# Reading an antibody interface with a KOW domain-containing protein

The target is a KOW domain-containing protein from Stormageddonvirus, and the binder is an antibody Fv, numbered sequentially along each chain. All structures and binding outcomes here are computed by a model, not measured.

Target: MSENLTQQLRDLKEGDTVVYQGRDHKVFRVKGKWIGLIDPERERMFSTNEKGVVQGPVAHFAVPLTEVDLTS

Starting design: VH: EVQLVESGGGLVQPGGSLRLSCAASGFTVYNKMIHWVRQAPGKGLEWVAYIQAQYGDTDYADSVKGRFTISADTSKNTAYLQMNSLRAEDTAVYYCSRFTWGSYDPNDGTYWGQGTLVTVSS VL: DIQMTQSPSSLSASVGDRVTITCRASQAVDVFLAWYQQKPGKAPKLLIYAVSNLESGVPSRFSGSGSGTDFTLTISSLQPEDFATYYCQSLDDKVTFGQGTKVEIK

Modelled complex:
Amino acid sequence: MSENLTQQLRDLKEGDTVVYQGRDHKVFRVKGKWIGLIDPERERMFSTNEKGVVQGPVAHFAVPLTEVDLTS
Amino acid sequence: EVQLVESGGGLVQPGGSLRLSCAASGFTVYNKMIHWVRQAPGKGLEWVAYIQAQYGDTDYADSVKGRFTISADTSKNTAYLQMNSLRAEDTAVYYCSRFTWGSYDPNDGTYWGQGTLVTVSS
Amino acid sequence: DIQMTQSPSSLSASVGDRVTITCRASQAVDVFLAWYQQKPGKAPKLLIYAVSNLESGVPSRFSGSGSGTDFTLTISSLQPEDFATYYCQSLDDKVTFGQGTKVEIK
């Protein structure tokens, strides 16, 4: 019948904001039917050493693109 | 607690039909992508199909396209795999599964059922 | 469609050995690559997601690396419970698994 993956979801790009499970997330990657998200709690865990090199875990979700909502 | 429970496997003749069920608990099937993955005896994992019922979004592996149909009944929180024109090479354990990576939510992760065996033999 | 080829198909190793398994994709998969462990009679278990991230509860002796089309799972010091079959998985329009690598006791 229809491809129910909306064009708006397919146009998401790195840095966009979407809603996943009721909370805002930043888009990290989009590929095919999948989207990588940055968990806002894990974003605050970034740190740099004295040389400016990013250290610490970077949380990257991989969820089906159709499980996110666009921001209202 | 998330669970996926497959049922409906059994012995069937070539050319026959069988319907597998994947009963989900701990989350609502309607807005999640549910997969079927199979494994022939002594062989590797082969993805079969997915459904995302909210959008009516489905896709199939080429090996089953035209013979298998994935569907969902959201009132029963269950996904189905209708398998028609079965062949010997369809003999496998069939898993239903859901894939989510990296979430801190213990109910939002990667899950597999226990599997249900389908044997296609005369 | 993406094809995933693992190497080797099987290997024999002793407890304490460093084990390396590779996965090559027919086209770039970016960060959408995972590694699974499967023991006989059991469903697969997610070990590594997004190339290099450990799933919760997975021992730190497992690590993942790679980029583009070439990816590696490493077990730094093999333990008795690590004798299993390992699969890579890519996510795209479809889901694809490698053919598997069986790790056996020497």
């Amino acid at each position: 019948m229809s491809e129910n993956l909306t064009q708006q979801l397919r146009d998401l790009k790195e840095g966009d904001t979407v809603v996943y499970q009721g909370r805002d997330h930043k888009v990290f990657r989009v590929k095919g039917k999948w989207i990588g998200l940055i968990d806002p709690e894990r974003e605050r865990m970034f740190s740099t050493n004295e040389k400016g090199v990013v250290q610490g875990p970077v949380a990257h979700f991989a969820v089906p693109l159709t499980e996110v909502d666009l921001t209202s | 607690e998330v669970q996926l429970v497959e049922s409906g496997g059994g012995l069937v003749q070539p050319g026959g039909s069988l319907r597998l069920s994947c009963a989900a608990s701990g989350f609502t099937v309607y807005n999640k992508m549910i997969h079927w993955v199979r494994q022939a005896p002594g062989k590797g994992l082969e993805w079969v199909a997915y459904i995302q019922a909210q959008y009516g979004d489905t896709d199939y592996a080429d090996s089953v396209k035209g013979r298998f149909t994935i569907s969902a009944d959201t009132s029963k929180n269950t996904a189905y795999l209708q398998m028609n024109s079965l062949r010997a090479e369809d003999t496998a354990v069939y898993y239903c599964s859901r894939f989510t990576w990296g979430s801190y939510d213990p109910n939002d992760g990667t899950y597999w059922g226990q599997g249900t065996l389908v044997t296609v033999s005369s | 469609d993406i094809q995933m080829t693992q190497s080797p198909s099987s290997l024999s190793a002793s407890v304490g050995d460093r084990v390396t398994i590779t996965c090559r994709a027919s086209q770039a998969v970016d960060v959408f690559l995972a590694w699974y462990q499967q023991k006989p009679g059991k469903a697969p278990k997610l070990l590594i997601y997004a190339v290099s991230n450990l799933e919760s509860g997975v021992p730190s002796r497992f690590s993942g690396s790679g980029s583009g089309t070439d990816f590696t799972l490493t077990i730094s010091s093999l333990q008795p419970e690590d004798f299993a079959t390992y699969y890579c998985q890519s996510l795209d329009d479809k889901v694809t698994f490698g053919q598997g690598t069986k790790v056996e006791i020497k």

At the start, VH Met33, His35 and Phe99 and VL Phe32 and Leu91 gather around the target's Trp34. VL Asp30, VL Asp92 and VH Asp57 form salt bridges with target Arg29, Lys31 and Lys33, respectively. CDR-H3 runs past target Phe61 and Ala62 toward Arg42, Tyr20 and Gln21.

## Step 1: VH Tyr50

Phenylalanine in place of VH Tyr50 is predicted to be binding-neutral. The ring still rests against target Lys33, but without a hydroxyl it cannot hydrogen-bond to it. That bond appears dispensable, perhaps because VH Asp57 also engages the lysine. Tyrosine stays.

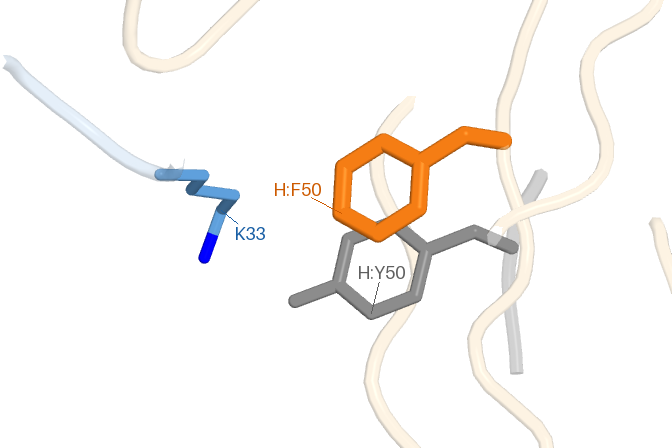
Phenylalanine in place of VH Tyr50 beside target Lys33, with the old side chain gray, the new one orange and target residues blue. Each close-up shows one of several predicted models, with close polar atoms joined by dashes; the text goes by what most predictions agree on, which may be fewer bonds.

## Step 2: VH Gly56

With aspartate in place of VH Gly56, predicted binding outperforms the best design so far. Neither residue holds a steady contact with the target, although neighboring VH Tyr55 now meets target Leu9. An indirect effect on CDR-H2 is possible, but the contacts leave the cause unclear. Asp56 is carried forward.

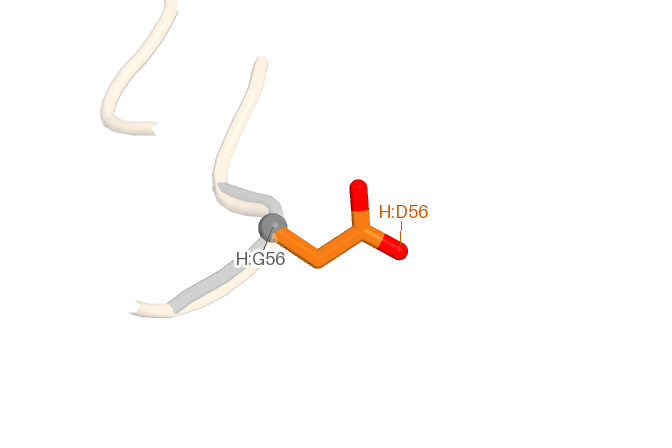
Aspartate in place of VH Gly56, with the old binder overlaid on the new pose and no target residue near enough to draw.

## Step 3: VH Gln52, Trp101 and Tyr104

As I read the prediction, asparagine in place of VH Gln52, leucine in place of VH Trp101 and glycine in place of VH Tyr104 together cost binding. Asn52 hydrogen-bonds to target Thr66, and Leu101 preserves the backbone bond and packing with target Ala62. Gly104, however, gives up the ring that lay against target Arg42 and Phe61. That is a plausible cause, though it is not isolated. None is kept.

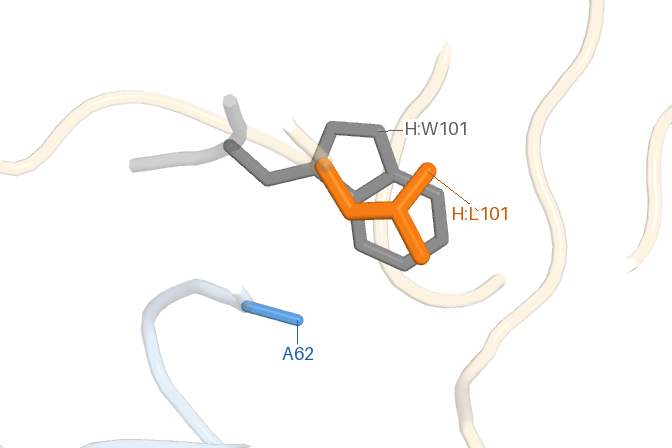
Leucine in place of VH Trp101, beside target Ala62.

## Step 4: VL Ala50

Leucine in place of VL Ala50 is a large predicted gain for binding. Alanine makes no steady contact, whereas leucine reaches target Phe28, His60 and Phe61. Covering these rings with a nonpolar side chain probably outweighs the packing that VL Asp30 and Val31 lose nearby. Leu50 joins the best design so far.

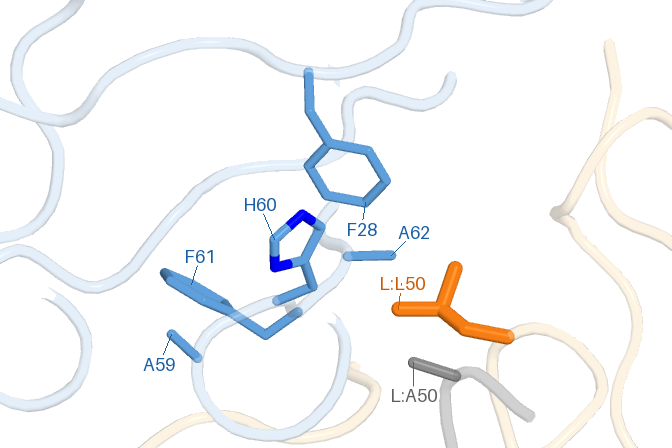
Leucine in place of VL Ala50, among target Phe28, Ala59, His60, Phe61 and Ala62.

## Step 5: VL Phe32

The variant with tyrosine in place of VL Phe32 underperforms the best design so far in predicted binding. It gains hydrogen bonds to the backbone of target Arg29 and Gly36 but loses packing on Ile35 and Ala62. VL Ala28 also loses its backbone bond to target Lys31. The site seems too snug for a larger ring, so phenylalanine stays.

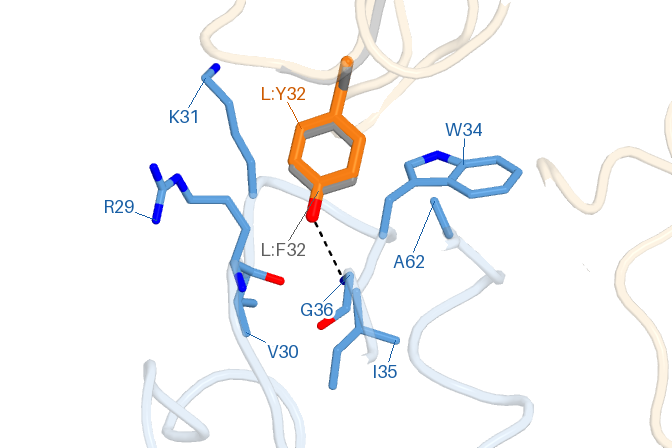
Tyrosine in place of VL Phe32, with target Arg29, Lys31, Trp34, Ile35, Gly36 and Ala62.

## Step 6: VH Asp57

To my eye, serine in place of VH Asp57 is a non-event for predicted binding. The salt bridge to target Lys33 disappears, but VH Asp59 forms one instead. A neighboring acid apparently covers for the missing charge. Asp57 remains.

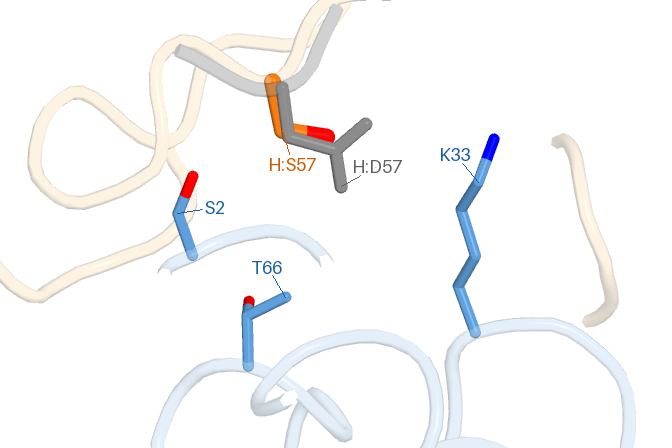
Serine in place of VH Asp57, near target Ser2, Lys33 and Thr66.

## Step 7: VH Phe99

Isoleucine in place of VH Phe99 is binding-neutral in the model. Both side chains sit against target Trp34, and nothing else shifts. This suggests that nonpolar bulk serves here with or without an aromatic ring. The design keeps Phe99.

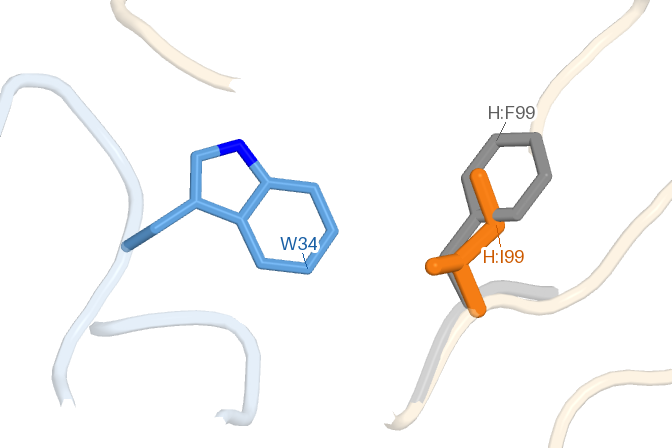
Isoleucine in place of VH Phe99, beside target Trp34.

## Step 8: VL Asp93

With phenylalanine in place of VL Asp93, modelled binding falls far short of the best design so far. Aspartate only grazes target Gly32 and Lys33, and phenylalanine only grazes Trp34. Farther away, VH Met33 and Asp108 lose hydrogen bonds to target Glu67 and Gln21. Removing an acid near a basic surface may unsettle the pose, but the local contacts do not explain so large a drop. Aspartate stays.

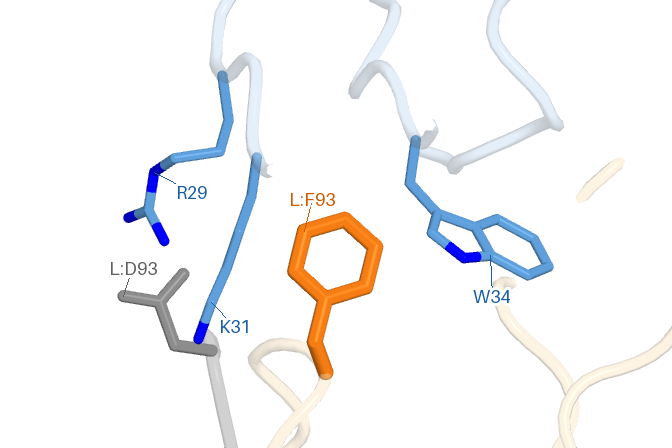
Phenylalanine in place of VL Asp93 near target Arg29, Lys31 and Trp34, with the old binder overlaid on the new pose.

## Step 9: VH Tyr50, VH Gly102 and VL Asp92

The way I see it, glutamate in place of VH Tyr50, tryptophan in place of VH Gly102 and glutamate in place of VL Asp92 add up to a large predicted loss. Glu50 and VH Asp59 pair with target Lys33 as VH Asp57 lets go. Trp102 forfeits glycine's backbone bond to target Arg42 and merely brushes His60 and Phe61. Glu92 keeps its backbone bonds but loses the salt bridge to target Lys31, so equal charge need not mean equal contact. The blame cannot be divided, and all three are dropped.

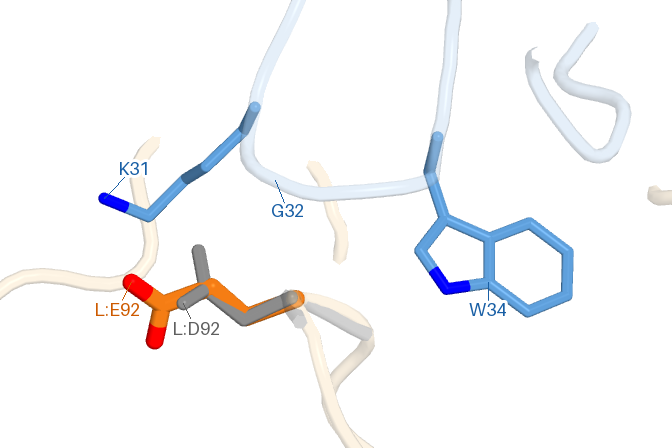
Glutamate in place of VL Asp92, with target Lys31, Gly32 and Trp34.

## Step 10: VH Asp57, VH Gly102 and VL Tyr49

Serine in place of VH Asp57, alanine in place of VH Gly102 and tryptophan in place of VL Tyr49 are together a predicted loss for binding. Trp49, a framework residue, lies against target Val58, His60 and Phe61, where tyrosine hardly reached. Ala102 loses the backbone bond to target Arg42, and VH Asp59 again takes over Lys33. Since Ser57 alone was neutral, suspicion falls on the other two; position 102 may need glycine's backbone freedom. None is retained.

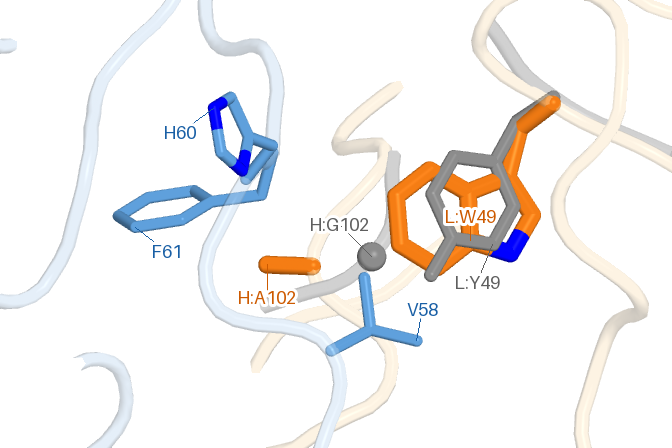
Tryptophan in place of VL Tyr49 and alanine in place of VH Gly102, with target Val58, His60 and Phe61.

## Step 11: VH Tyr55

With phenylalanine in place of VH Tyr55, computed binding parallels the best design so far. Either ring nestles against target Leu5 and Thr66, so the hydroxyl seems to add little. Tyr55 stays.

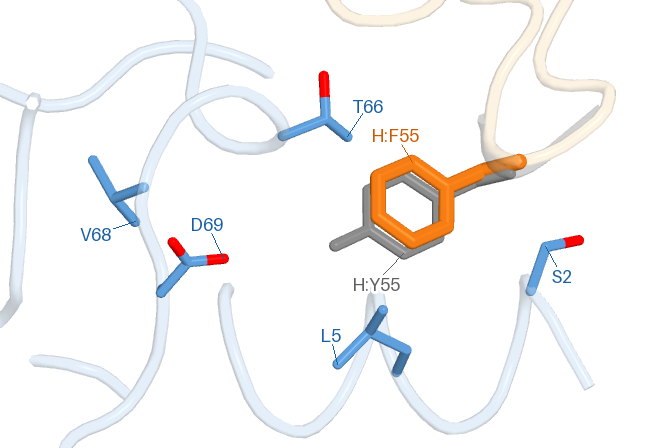
Phenylalanine in place of VH Tyr55, with target Ser2, Leu5, Thr66, Val68 and Asp69.

## Step 12: VH Gln52, Tyr104 and Asp105

I read lysine in place of VH Gln52, tryptophan in place of VH Tyr104 and phenylalanine in place of VH Asp105 as a predicted gain for binding. Lys52 keeps the bond to the backbone of target Thr66 and reaches Glu67. Trp104 stays on target Arg42, exchanging His25, Asp39 and Phe61 for Met45 and Pro57. Phe105 trades a hydrogen bond to target Gln21 for packing across Tyr20, Gln21, Arg23 and His25. Broader coverage may explain the gain, but no single substitution can claim it. All three are carried forward.

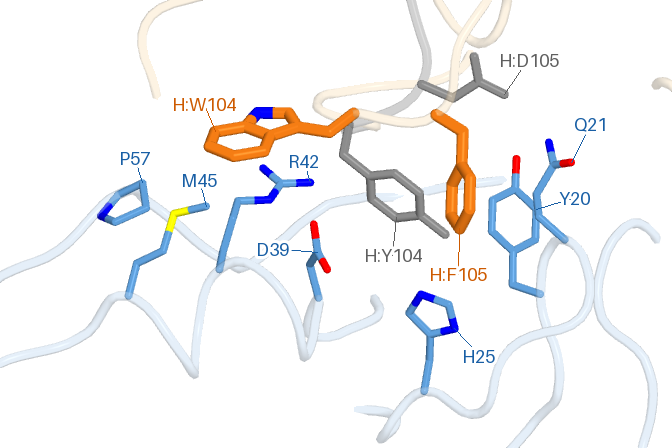
Tryptophan in place of VH Tyr104 and phenylalanine in place of VH Asp105, with target Tyr20, Gln21, His25, Asp39, Arg42, Met45 and Pro57.

## Step 13: VL Tyr49

Aspartate in place of VL Tyr49 is a modelled loss for binding. Tyrosine lightly touches target Val58 and His60, while aspartate makes no steady contact. Elsewhere, VH His35 slips off target Trp34 and VH Trp104 off Met45. Tyrosine may help support the surrounding loops, and it is kept.

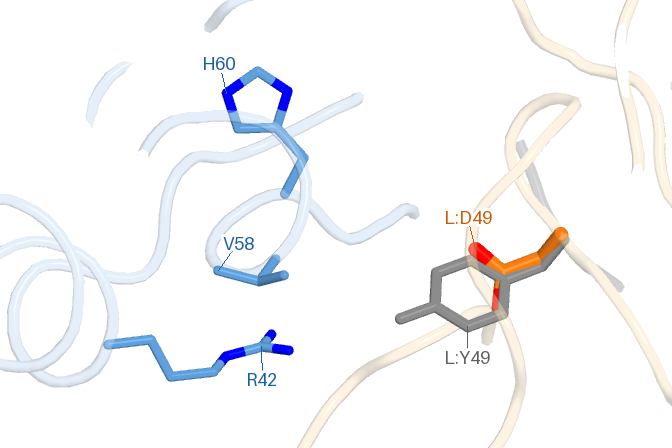
Aspartate in place of VL Tyr49, near target Arg42, Val58 and His60.

## Step 14: VL Asp30

The variant with phenylalanine in place of VL Asp30 trails the best design so far by a wide margin in predicted binding. The ring leans on target Arg29 and Lys31, but the salt bridge to Arg29 is gone and several VH contacts also lapse. Packing seems a poor replacement for charge pairing here. Asp30 remains.

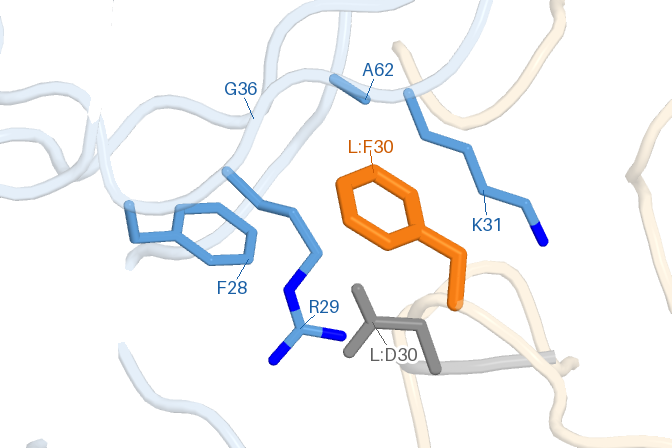
Phenylalanine in place of VL Asp30 with target Phe28, Arg29, Lys31, Gly36 and Ala62, the old binder overlaid on the new pose.

## Step 15: VH Asn31, VL Phe32 and VL Leu91

In my reading, tyrosine in place of VH Asn31, tryptophan in place of VL Phe32 and phenylalanine in place of VL Leu91 together weaken predicted binding. Position 31 still just skims target Glu67, and position 91 stays on Trp34. Trp32 gains target Val30 but leaves Ala62, while target Lys31 loses its bond to VL Ala28 and its salt bridge to VL Asp92. The echo of step 5 suggests crowding at position 32, without isolating it. None is adopted.

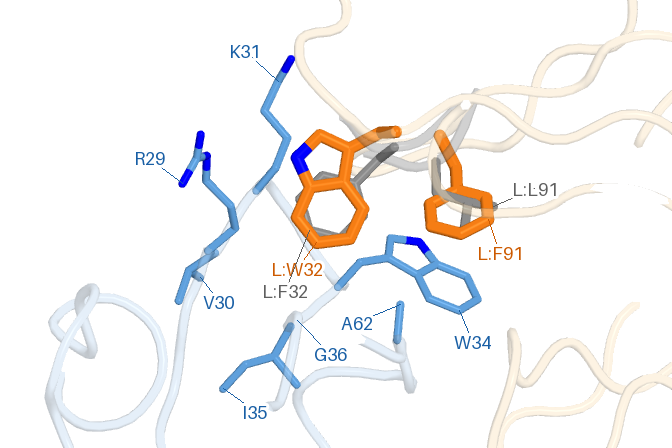
Tryptophan in place of VL Phe32 and phenylalanine in place of VL Leu91, with target Arg29, Val30, Lys31, Trp34, Ile35, Gly36 and Ala62.

## What this target wants from a binder

The best design overall comes from step 12, with VH Lys52, Asp56, Trp104 and Phe105 and VL Leu50. It has a confidently modelled interface and is predicted to bind far better than the start.

Final design: VH: EVQLVESGGGLVQPGGSLRLSCAASGFTVYNKMIHWVRQAPGKGLEWVAYIKAQYDDTDYADSVKGRFTISADTSKNTAYLQMNSLRAEDTAVYYCSRFTWGSWFPNDGTYWGQGTLVTVSS VL: DIQMTQSPSSLSASVGDRVTITCRASQAVDVFLAWYQQKPGKAPKLLIYLVSNLESGVPSRFSGSGSGTDFTLTISSLQPEDFATYYCQSLDDKVTFGQGTKVEIK

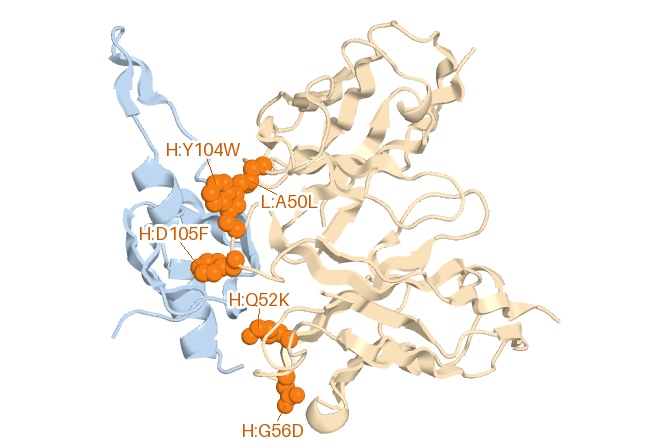
The final complex, with the target pale blue, the binder pale orange and side chains that differ from the start as orange spheres.

The predictions favor nonpolar side chains around target Trp34, with phenylalanine at VL 32 and either phenylalanine or isoleucine at VH 99. They strongly favor leucine over alanine at VL 50, against target Phe28, His60 and Phe61. Large rings at VH 104 and 105 with lysine at VH 52 are favored as a set.

The target's basic residues appear to want acids: VL Asp30 for Arg29, VL Asp93, which pairs with Arg10 in the final model, and, less certainly, VL Asp92 for Lys31. Aspartate is also favored at VH 56, for unclear reasons. The hydroxyls of VH Tyr50 and Tyr55 and the charge of VH Asp57 each look optional.

The predictions argue against replacing VL Asp30 or Asp93 with phenylalanine, enlarging VL Phe32, or putting aspartate at VL 49. More tentatively, since the evidence comes from combined substitutions, they favor keeping glycine at VH 102 and a bulky side chain at VH 104.